The target is a nuclease from Rhodobacterales, or possibly one domain of it. Its site consists mostly of strands, with a few loop residues, and mixes nonpolar side chains with charged ones. The binder is a nanobody, numbered sequentially rather than by an antibody scheme. All structures and outcomes here come from computation, not from experiment.

Target sequence: MIRAAALALCAAAPAAAQDVVCLGTAPNWSLRITGDTARLRTTREIDFDIPHRARAEGRDWPRALTLIGLRDSAVVVLDRLQCDAHPVTAHVLTQRGTTPILLTGCCEVVR

Starting nanobody: QVQLVESGGGLVQAGGSLRLSCAASGFTSPPLFAYWYRQAPGKEREWVAAITVLGSLTEYADSVKGRFTISRDNAKNTVYLQMNSLKPEDTAVYYCYVDQKSPYWGQGTQVTVSA

This is the structural model for those sequences.
């Protein structure tokens, strides 16, 4: 078998805007990641820039994103763990006031 | 120019079913998230259901889980809420909501569930 995966890698990942969209409960929250920006919706909506991305040392997954907004920050960890029928799980570490919170949910990748 | 128009509300007996529609226009691409909210008289507006653009992720408030199903048809730019096993407690104005850089709300459709 020829390694078609290597050829697909060259063609299958265009530079164009793939969005990652995530949902969770308790309470309802959503996150969209578009290019180098993100929007987190909880009880309010917060826009972030994404100045830094990292992958786990020595691995390709999980991956971490640093989210920086005007008055808020978050760390998003995306992991290739099956989440219901989806290949990606998200964990969002952020704050509600001075109280740290950790949100978790499933993501889909949108072309 | 962006509009959300709900329809399908009405009066129904407890145990019955209704299907709400939210027709969206004026968007250049399908919204990444769509939501249903509801507001009963004298209460705060509450979230009911959410769906992602591809329709593969859905979430529901505990009070409606198992009875309500959110779906969407992007070819028709329409979001649906199938409401089964309706209870008097479900009586409310139901709103479609989309957040694409700005919040967009529909005008609402009344659902009344009689005993």
């Amino acid at each position: 078998m020829i390694r078609a995966a290597a050829l697909a890698l060259c063609a299958a990942a265009p530079a164009a805007a793939q969005d990652v969209v995530c949902l969770g409960t308790a309470p309802n929250w959503s996150l969209r990641i578009t290019g180098d920006t993100a929007r987190l919706r909880t009880t309010r909506e917060i826009d972030f820039d994404i100045p830094h991305r990292a992958r786990a040392e020595g691995r390709d997954w999980p991956r971490a994103l640093t989210l920086i907004g005007l008055r808020d920050s978050a760390v998003v960890v995306l992991d290739r763990l099956q989440c219901d029928a989806h290949p990606v799980t998200a964990h969002v570490l952020t704050q509600r006031g001075t109280t740290p919170i950790l949100l978790t949910g499933c993501c889909e990748v949108v072309r | 120019q962006v509009q959300l128009v709900e329809s399908g509300g009405g009066l129904v007996q407890a145990g019955g079913s209704l299907r709400l529609s939210c027709a969206a226009s004026g968007f250049t691409s399908p919204p990444l998230f769509a939501y249903w909210y509801r507001q009963a008289p004298g209460k705060e507006r509450e979230w009911v259901a959410a769906i992602t653009v591809l329709g593969s992720l859905t979430e529901y408030a505990d009070s409606v889980k198992g009875r309500f199903t959110i779906s969407r048809d992007n070819a028709k730019n329409t979001v649906y809420l199938q409401m089964n096993s309706l209870k008097p407690e479900d009586t409310a104005v139901y709103y479609c909501y989309v957040d694409q850089k700005s919040p967009y709300w529909g005008q609402g459709t009344q659902v009344t569930v009689s005993a």

Q: What does Ser56→Lys do in the binder's CDR2?

A: Predicted affinity is lower, so serine stays. Ser56 hydrogen-bonds to target Glu108 and, through a backbone interaction, to His86. The mutant cannot be placed reliably, suggesting that lysine is too long here, despite the nearby acid.

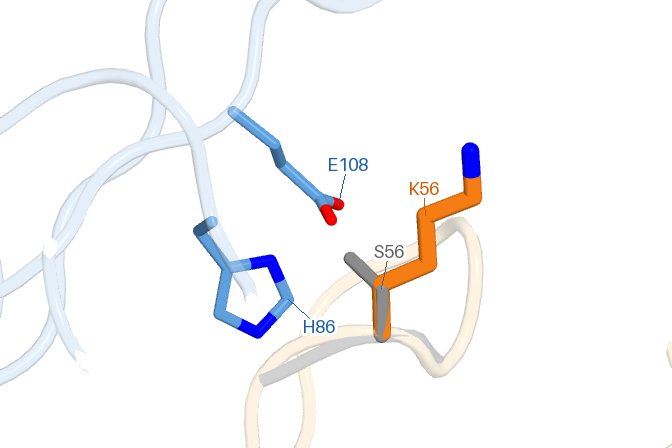
Ser56→Lys beside target His86 and Glu108, with the old side chain gray, the new one orange and target residues blue. The close-ups each come from a single predicted structure, whose polar contacts are dashed; the text follows the consensus of the predictions, so the two can differ.

Q: What about Ser56→His?

A: This mutant is a poorer predicted binder and is dropped. Its position on the target is uncertain. The ring may crowd the space that serine occupies beside target His86 and Glu108.

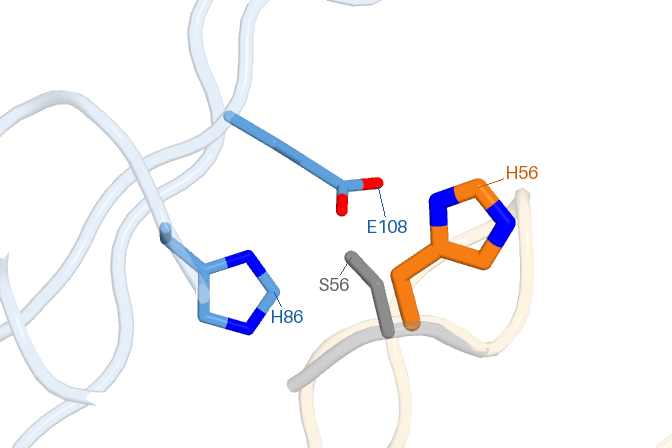
Ser56→His with target His86 and Glu108.

Q: How does Ala50→Ile in CDR2 fare?

A: It is predicted to strengthen binding and gives the best design so far. Both residues touch target Leu23, but isoleucine probably covers that nonpolar side chain more fully, outweighing a lost contact between binder Glu59 and target Gly24.

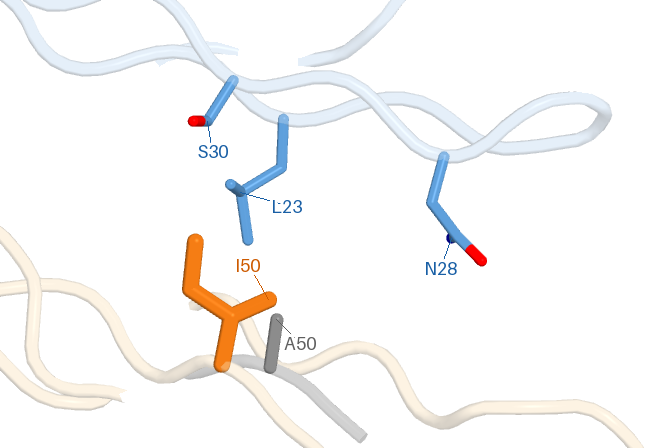
Ala50→Ile with target Leu23, Asn28 and Ser30.

Q: What follows from Pro103→Glu in CDR3?

A: The substitution is predicted to be neutral and is not kept. Proline has no lasting contact with the target. Glutamate lands near the similarly charged target Glu45, apparently at little net cost.

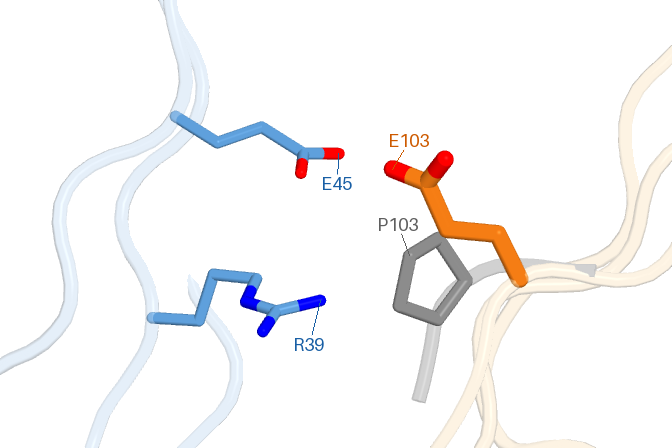
Pro103→Glu with target Arg39 and Glu45.

Q: What is the effect of Ile50→Tyr?

A: Predicted affinity is much lower, and isoleucine remains. Ile50 rests against target Leu23, whereas the mutant has no dependable pose. A space that suits isoleucine may be too small for an aromatic ring.

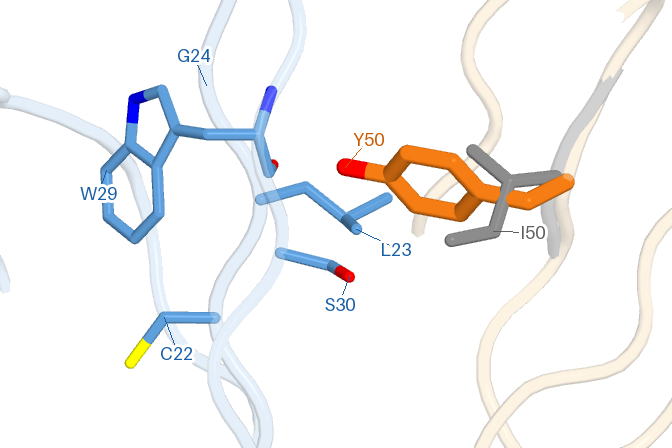
Ile50→Tyr, overlaid on the earlier design's pose, with target Leu23, Trp29 and Ser30.

Q: And Tyr35→Gln in CDR1?

A: It is predicted to be strongly deleterious and is discarded. Tyr35 hydrogen-bonds to target Ser30 and lies against Arg41. The mutant's placement is unresolved, but glutamine plausibly lacks the flat surface that an arginine can rest on.

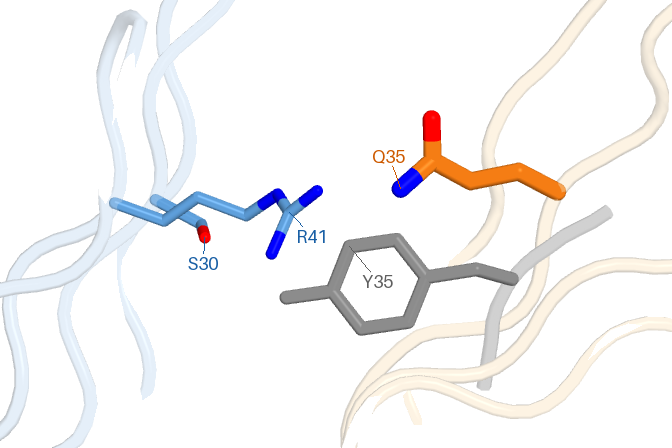
Tyr35→Gln with target Ser30 and Arg41.

Q: What does Leu57→Pro do in CDR2?

A: The mutant is a far poorer predicted binder, so leucine stays. Leu57 spans target Leu23, His86, Cys106, Cys107 and Glu108. No reliable complex emerges with proline, which has less reach and may distort the backbone.

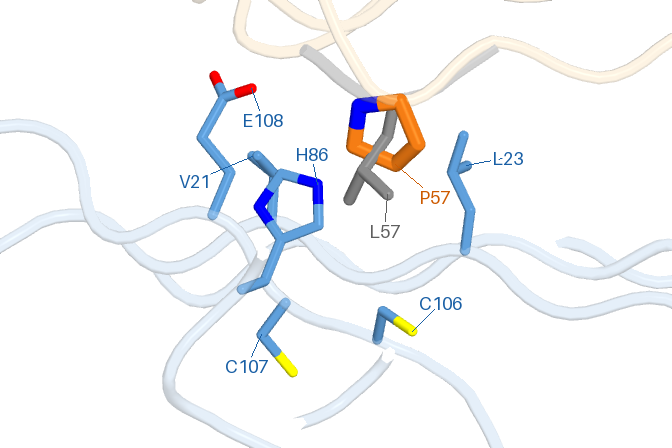
Leu57→Pro, overlaid on the earlier design's pose, with target Leu23, His86 and Cys106 to Glu108.

Q: How do Phe33→Leu in CDR1, Glu59→Gln in CDR2 and Pro103→Val in CDR3 fare together?

A: Predicted affinity is higher, and all three enter the best design so far. Phe33 touches target Val21, Leu23 and Ser30 to Arg32, while leucine keeps only Val21. Gln59 retains target Thr25, adds Leu23 and hydrogen-bonds to the Gly24 backbone. Val103 reaches target Arg39, and binder Asp99 now meets target Arg32. This mutant alone cannot show which substitution helps.

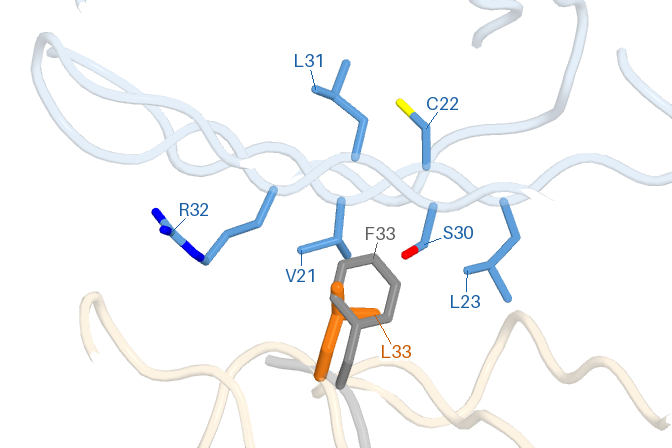
Phe33→Leu with target Val21, Leu23, Ser30 and Arg32.

Q: What about combining Leu33→Tyr, Tyr35→Thr and Leu57→Ile?

A: The set is predicted to weaken binding greatly and is rejected. It alters the residues touching target Val21, Arg41 and the patch around Cys106, and leaves no trustworthy pose. Losing the ring at binder position 35 may contribute, but the effects cannot be separated.

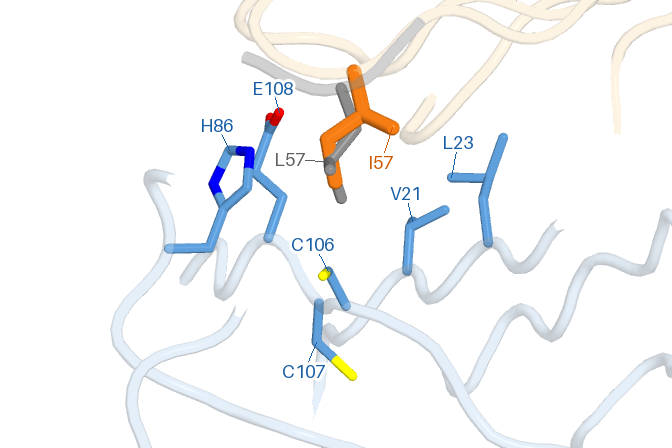
Leu57→Ile with target Leu23, His86 and Cys106 to Glu108.

Q: What does Asp99→Ser do in CDR3?

A: Predicted affinity is lower, so aspartate is retained. Its salt bridge with target Arg32 becomes a hydrogen bond. Binder Gln100 adds a backbone hydrogen bond to that arginine, which apparently does not replace the charge pairing.

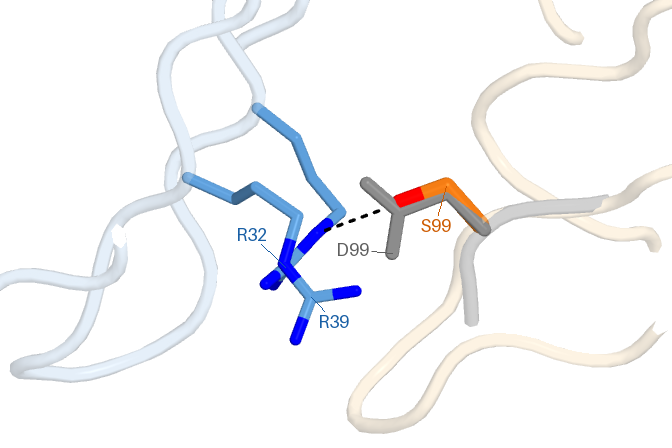
Asp99→Ser with target Arg32 and Arg39.

Q: And Asp99→Asn?

A: This is a much poorer predicted binder, and it is set aside. Asparagine resembles aspartate in shape but is uncharged. It leaves target Arg32 to hydrogen-bond with Arg39 and Glu45, while binder Val103 loses Arg39. The charge again seems important.

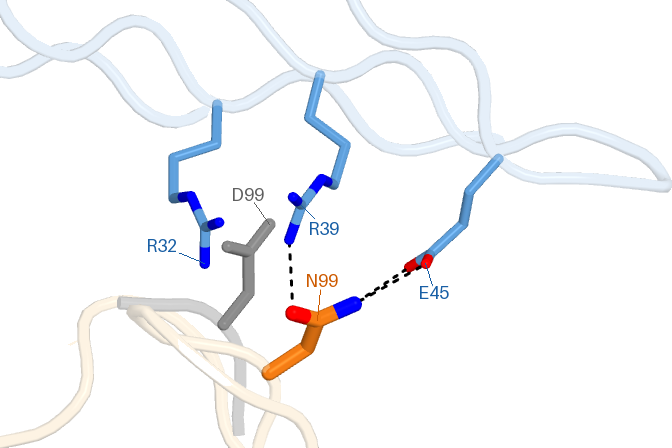
Asp99→Asn with target Arg32, Arg39 and Glu45.

Q: How does Ser56→Pro fare?

A: Predicted affinity is about the same, and serine stays. Proline gives up the hydrogen bonds to target His86 and Glu108 and only grazes them. Binder Leu57 gains a backbone hydrogen bond to Glu108, and binder Leu32 reaches target Val21 and Val110, perhaps compensating. Compactness may matter more here than the hydroxyl.

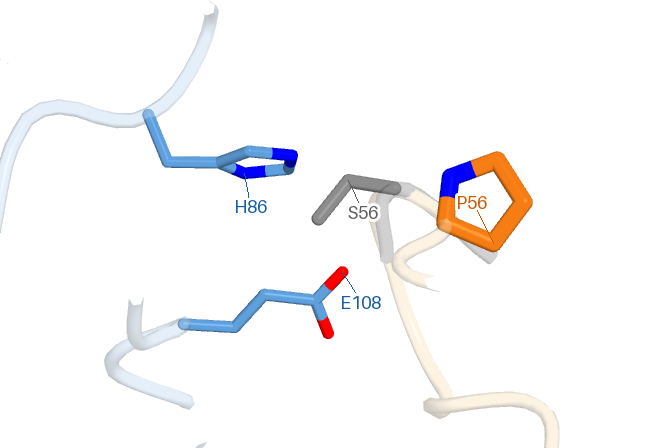
Ser56→Pro with target His86 and Glu108.

Q: What is the effect of Asp99→Tyr?

A: It is predicted to be highly deleterious and is not adopted. Tyrosine cannot form aspartate's salt bridge with target Arg32, and its bulk may add to the problem. The mutant's pose is too uncertain to say more.

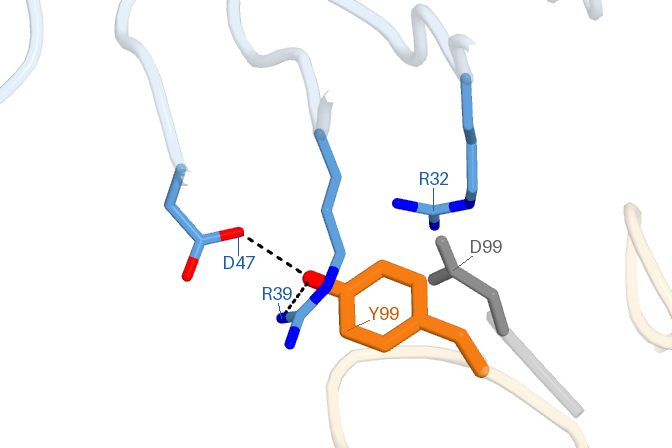
Asp99→Tyr with target Arg32, Arg39 and Asp47.

Q: What happens with Gln59→Glu?

A: This return to the starting residue is predicted to be beneficial and becomes the best design so far. Glutamate keeps target Thr25 but gives up Leu23 and the hydrogen bond to Gly24, so the contacts do not explain the gain. The triple substitution that introduced glutamine probably owed its advantage to Leu33, Val103 or both.

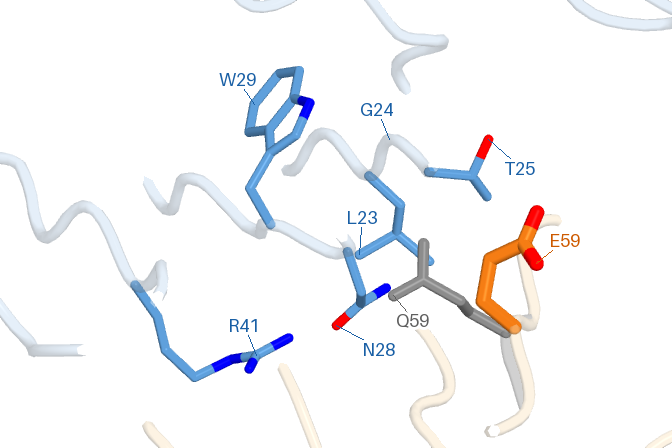
Gln59→Glu with target Leu23, Gly24, Thr25 and Arg41.

Q: What do Leu32→Arg in CDR1, and Gly55→Val and Leu57→Asp in CDR2, do together?

A: Predicted affinity is far lower, and none is kept. Beforehand, binder Leu32 touches target Arg32, Gly55 skims target Glu108, and Leu57 covers the patch around target Leu23. The mutant has no reliable placement. Like-charge repulsion, crowding and lost nonpolar contact are all possible causes.

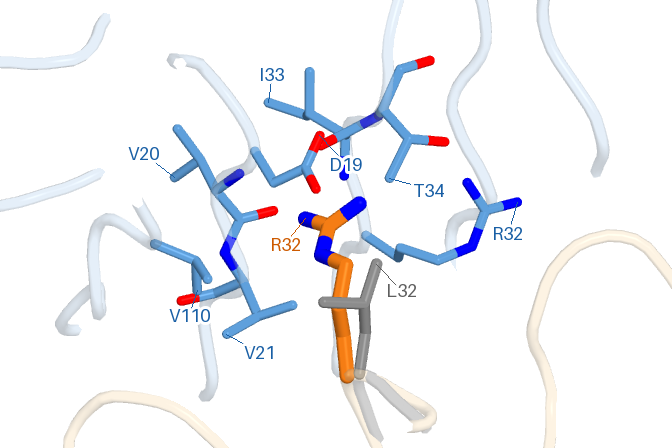
Binder Leu32→Arg, overlaid on the earlier design's pose, with target Asp19, Val21, Arg32 and Val110.

Q: What does Tyr35→Phe do?

A: The mutant is a better predicted binder and is carried forward. The hydrogen bond to target Ser30 disappears, but the ring still lies against Arg41. Together with the glutamine result, this suggests that the ring is what counts, and that the hydroxyl may not repay the cost of shedding water.

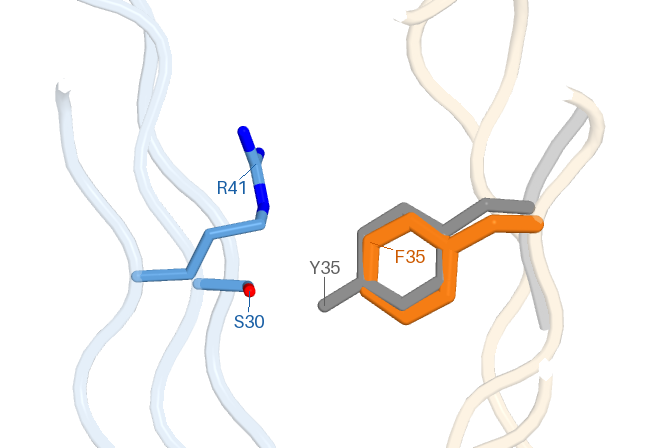
Tyr35→Phe with target Ser30 and Arg41.

Q: How does Leu57→Arg fare?

A: It is predicted to weaken binding sharply, so leucine remains. Arginine still touches target Leu23, His86 and Cys106 and gains a salt bridge with Asp84, but loses Cys107. The new ion pair probably cannot offset placing a charge on this largely nonpolar patch.

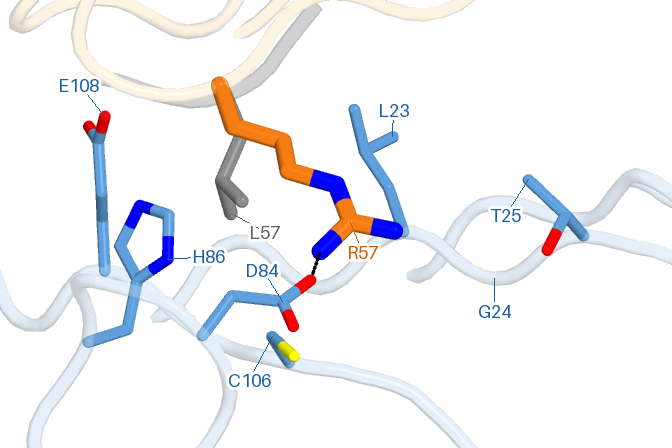
Leu57→Arg with target Leu23, Asp84, His86 and Cys106.

Q: What about Val103→Ile?

A: Predicted binding is essentially unchanged, and valine is retained. Both side chains rest on target Arg39. Binder Asp99 and Lys101 also gain contacts with that arginine, without an evident benefit.

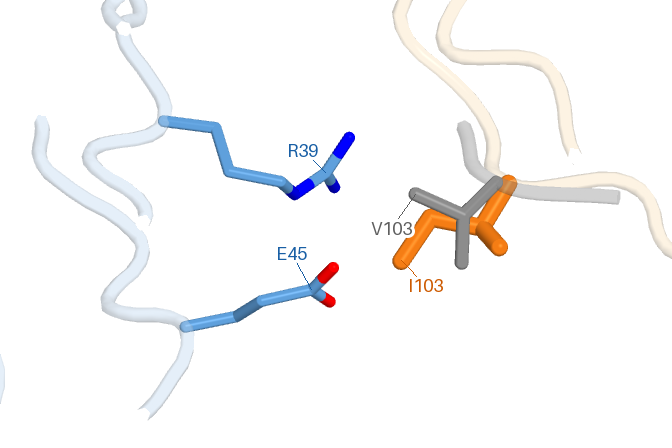
Val103→Ile with target Arg39 and Glu45.

The best design overall is the Tyr35→Phe mutant, which also carries Phe33→Leu, Ala50→Ile and Pro103→Val. Its predicted affinity is much higher than that of the starting nanobody, and its interface is modelled with confidence.

Final nanobody: QVQLVESGGGLVQAGGSLRLSCAASGFTSPPLLAFWYRQAPGKEREWVAIITVLGSLTEYADSVKGRFTISRDNAKNTVYLQMNSLKPEDTAVYYCYVDQKSVYWGQGTQVTVSA

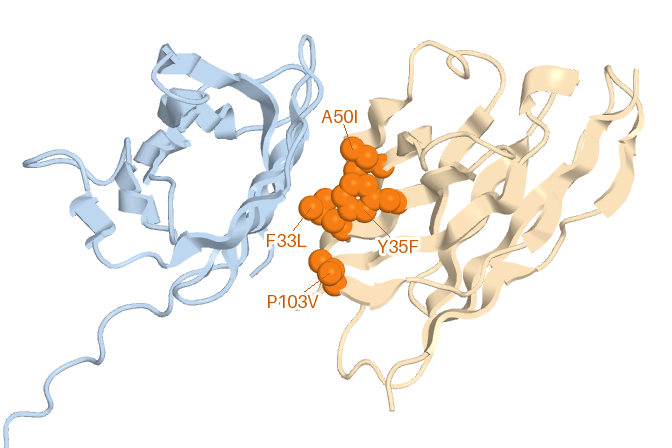
The final complex, with the target pale blue, the binder pale orange and side chains that differ from the start as orange spheres.

Against this target, the predictions favor medium-sized aliphatic side chains around target Leu23: isoleucine at binder position 50 and leucine at 57. They favor an aromatic ring at 35, preferably phenylalanine, against target Arg41, and aspartate at 99 to pair with target Arg32. Position 56 suits a compact residue beside target His86 and Glu108, where binder Thr52 and Leu54 also hydrogen-bond to Glu108, and glutamate is preferred to glutamine at 59. Leucine at 33 and valine at 103 are supported only jointly, with isoleucine an equal alternative at 103.

The predictions argue against tyrosine at 50, lysine or histidine at 56, proline or arginine at 57, glutamine at 35 and uncharged residues at 99. An extra hydrogen bond or salt bridge is not enough by itself to raise predicted affinity.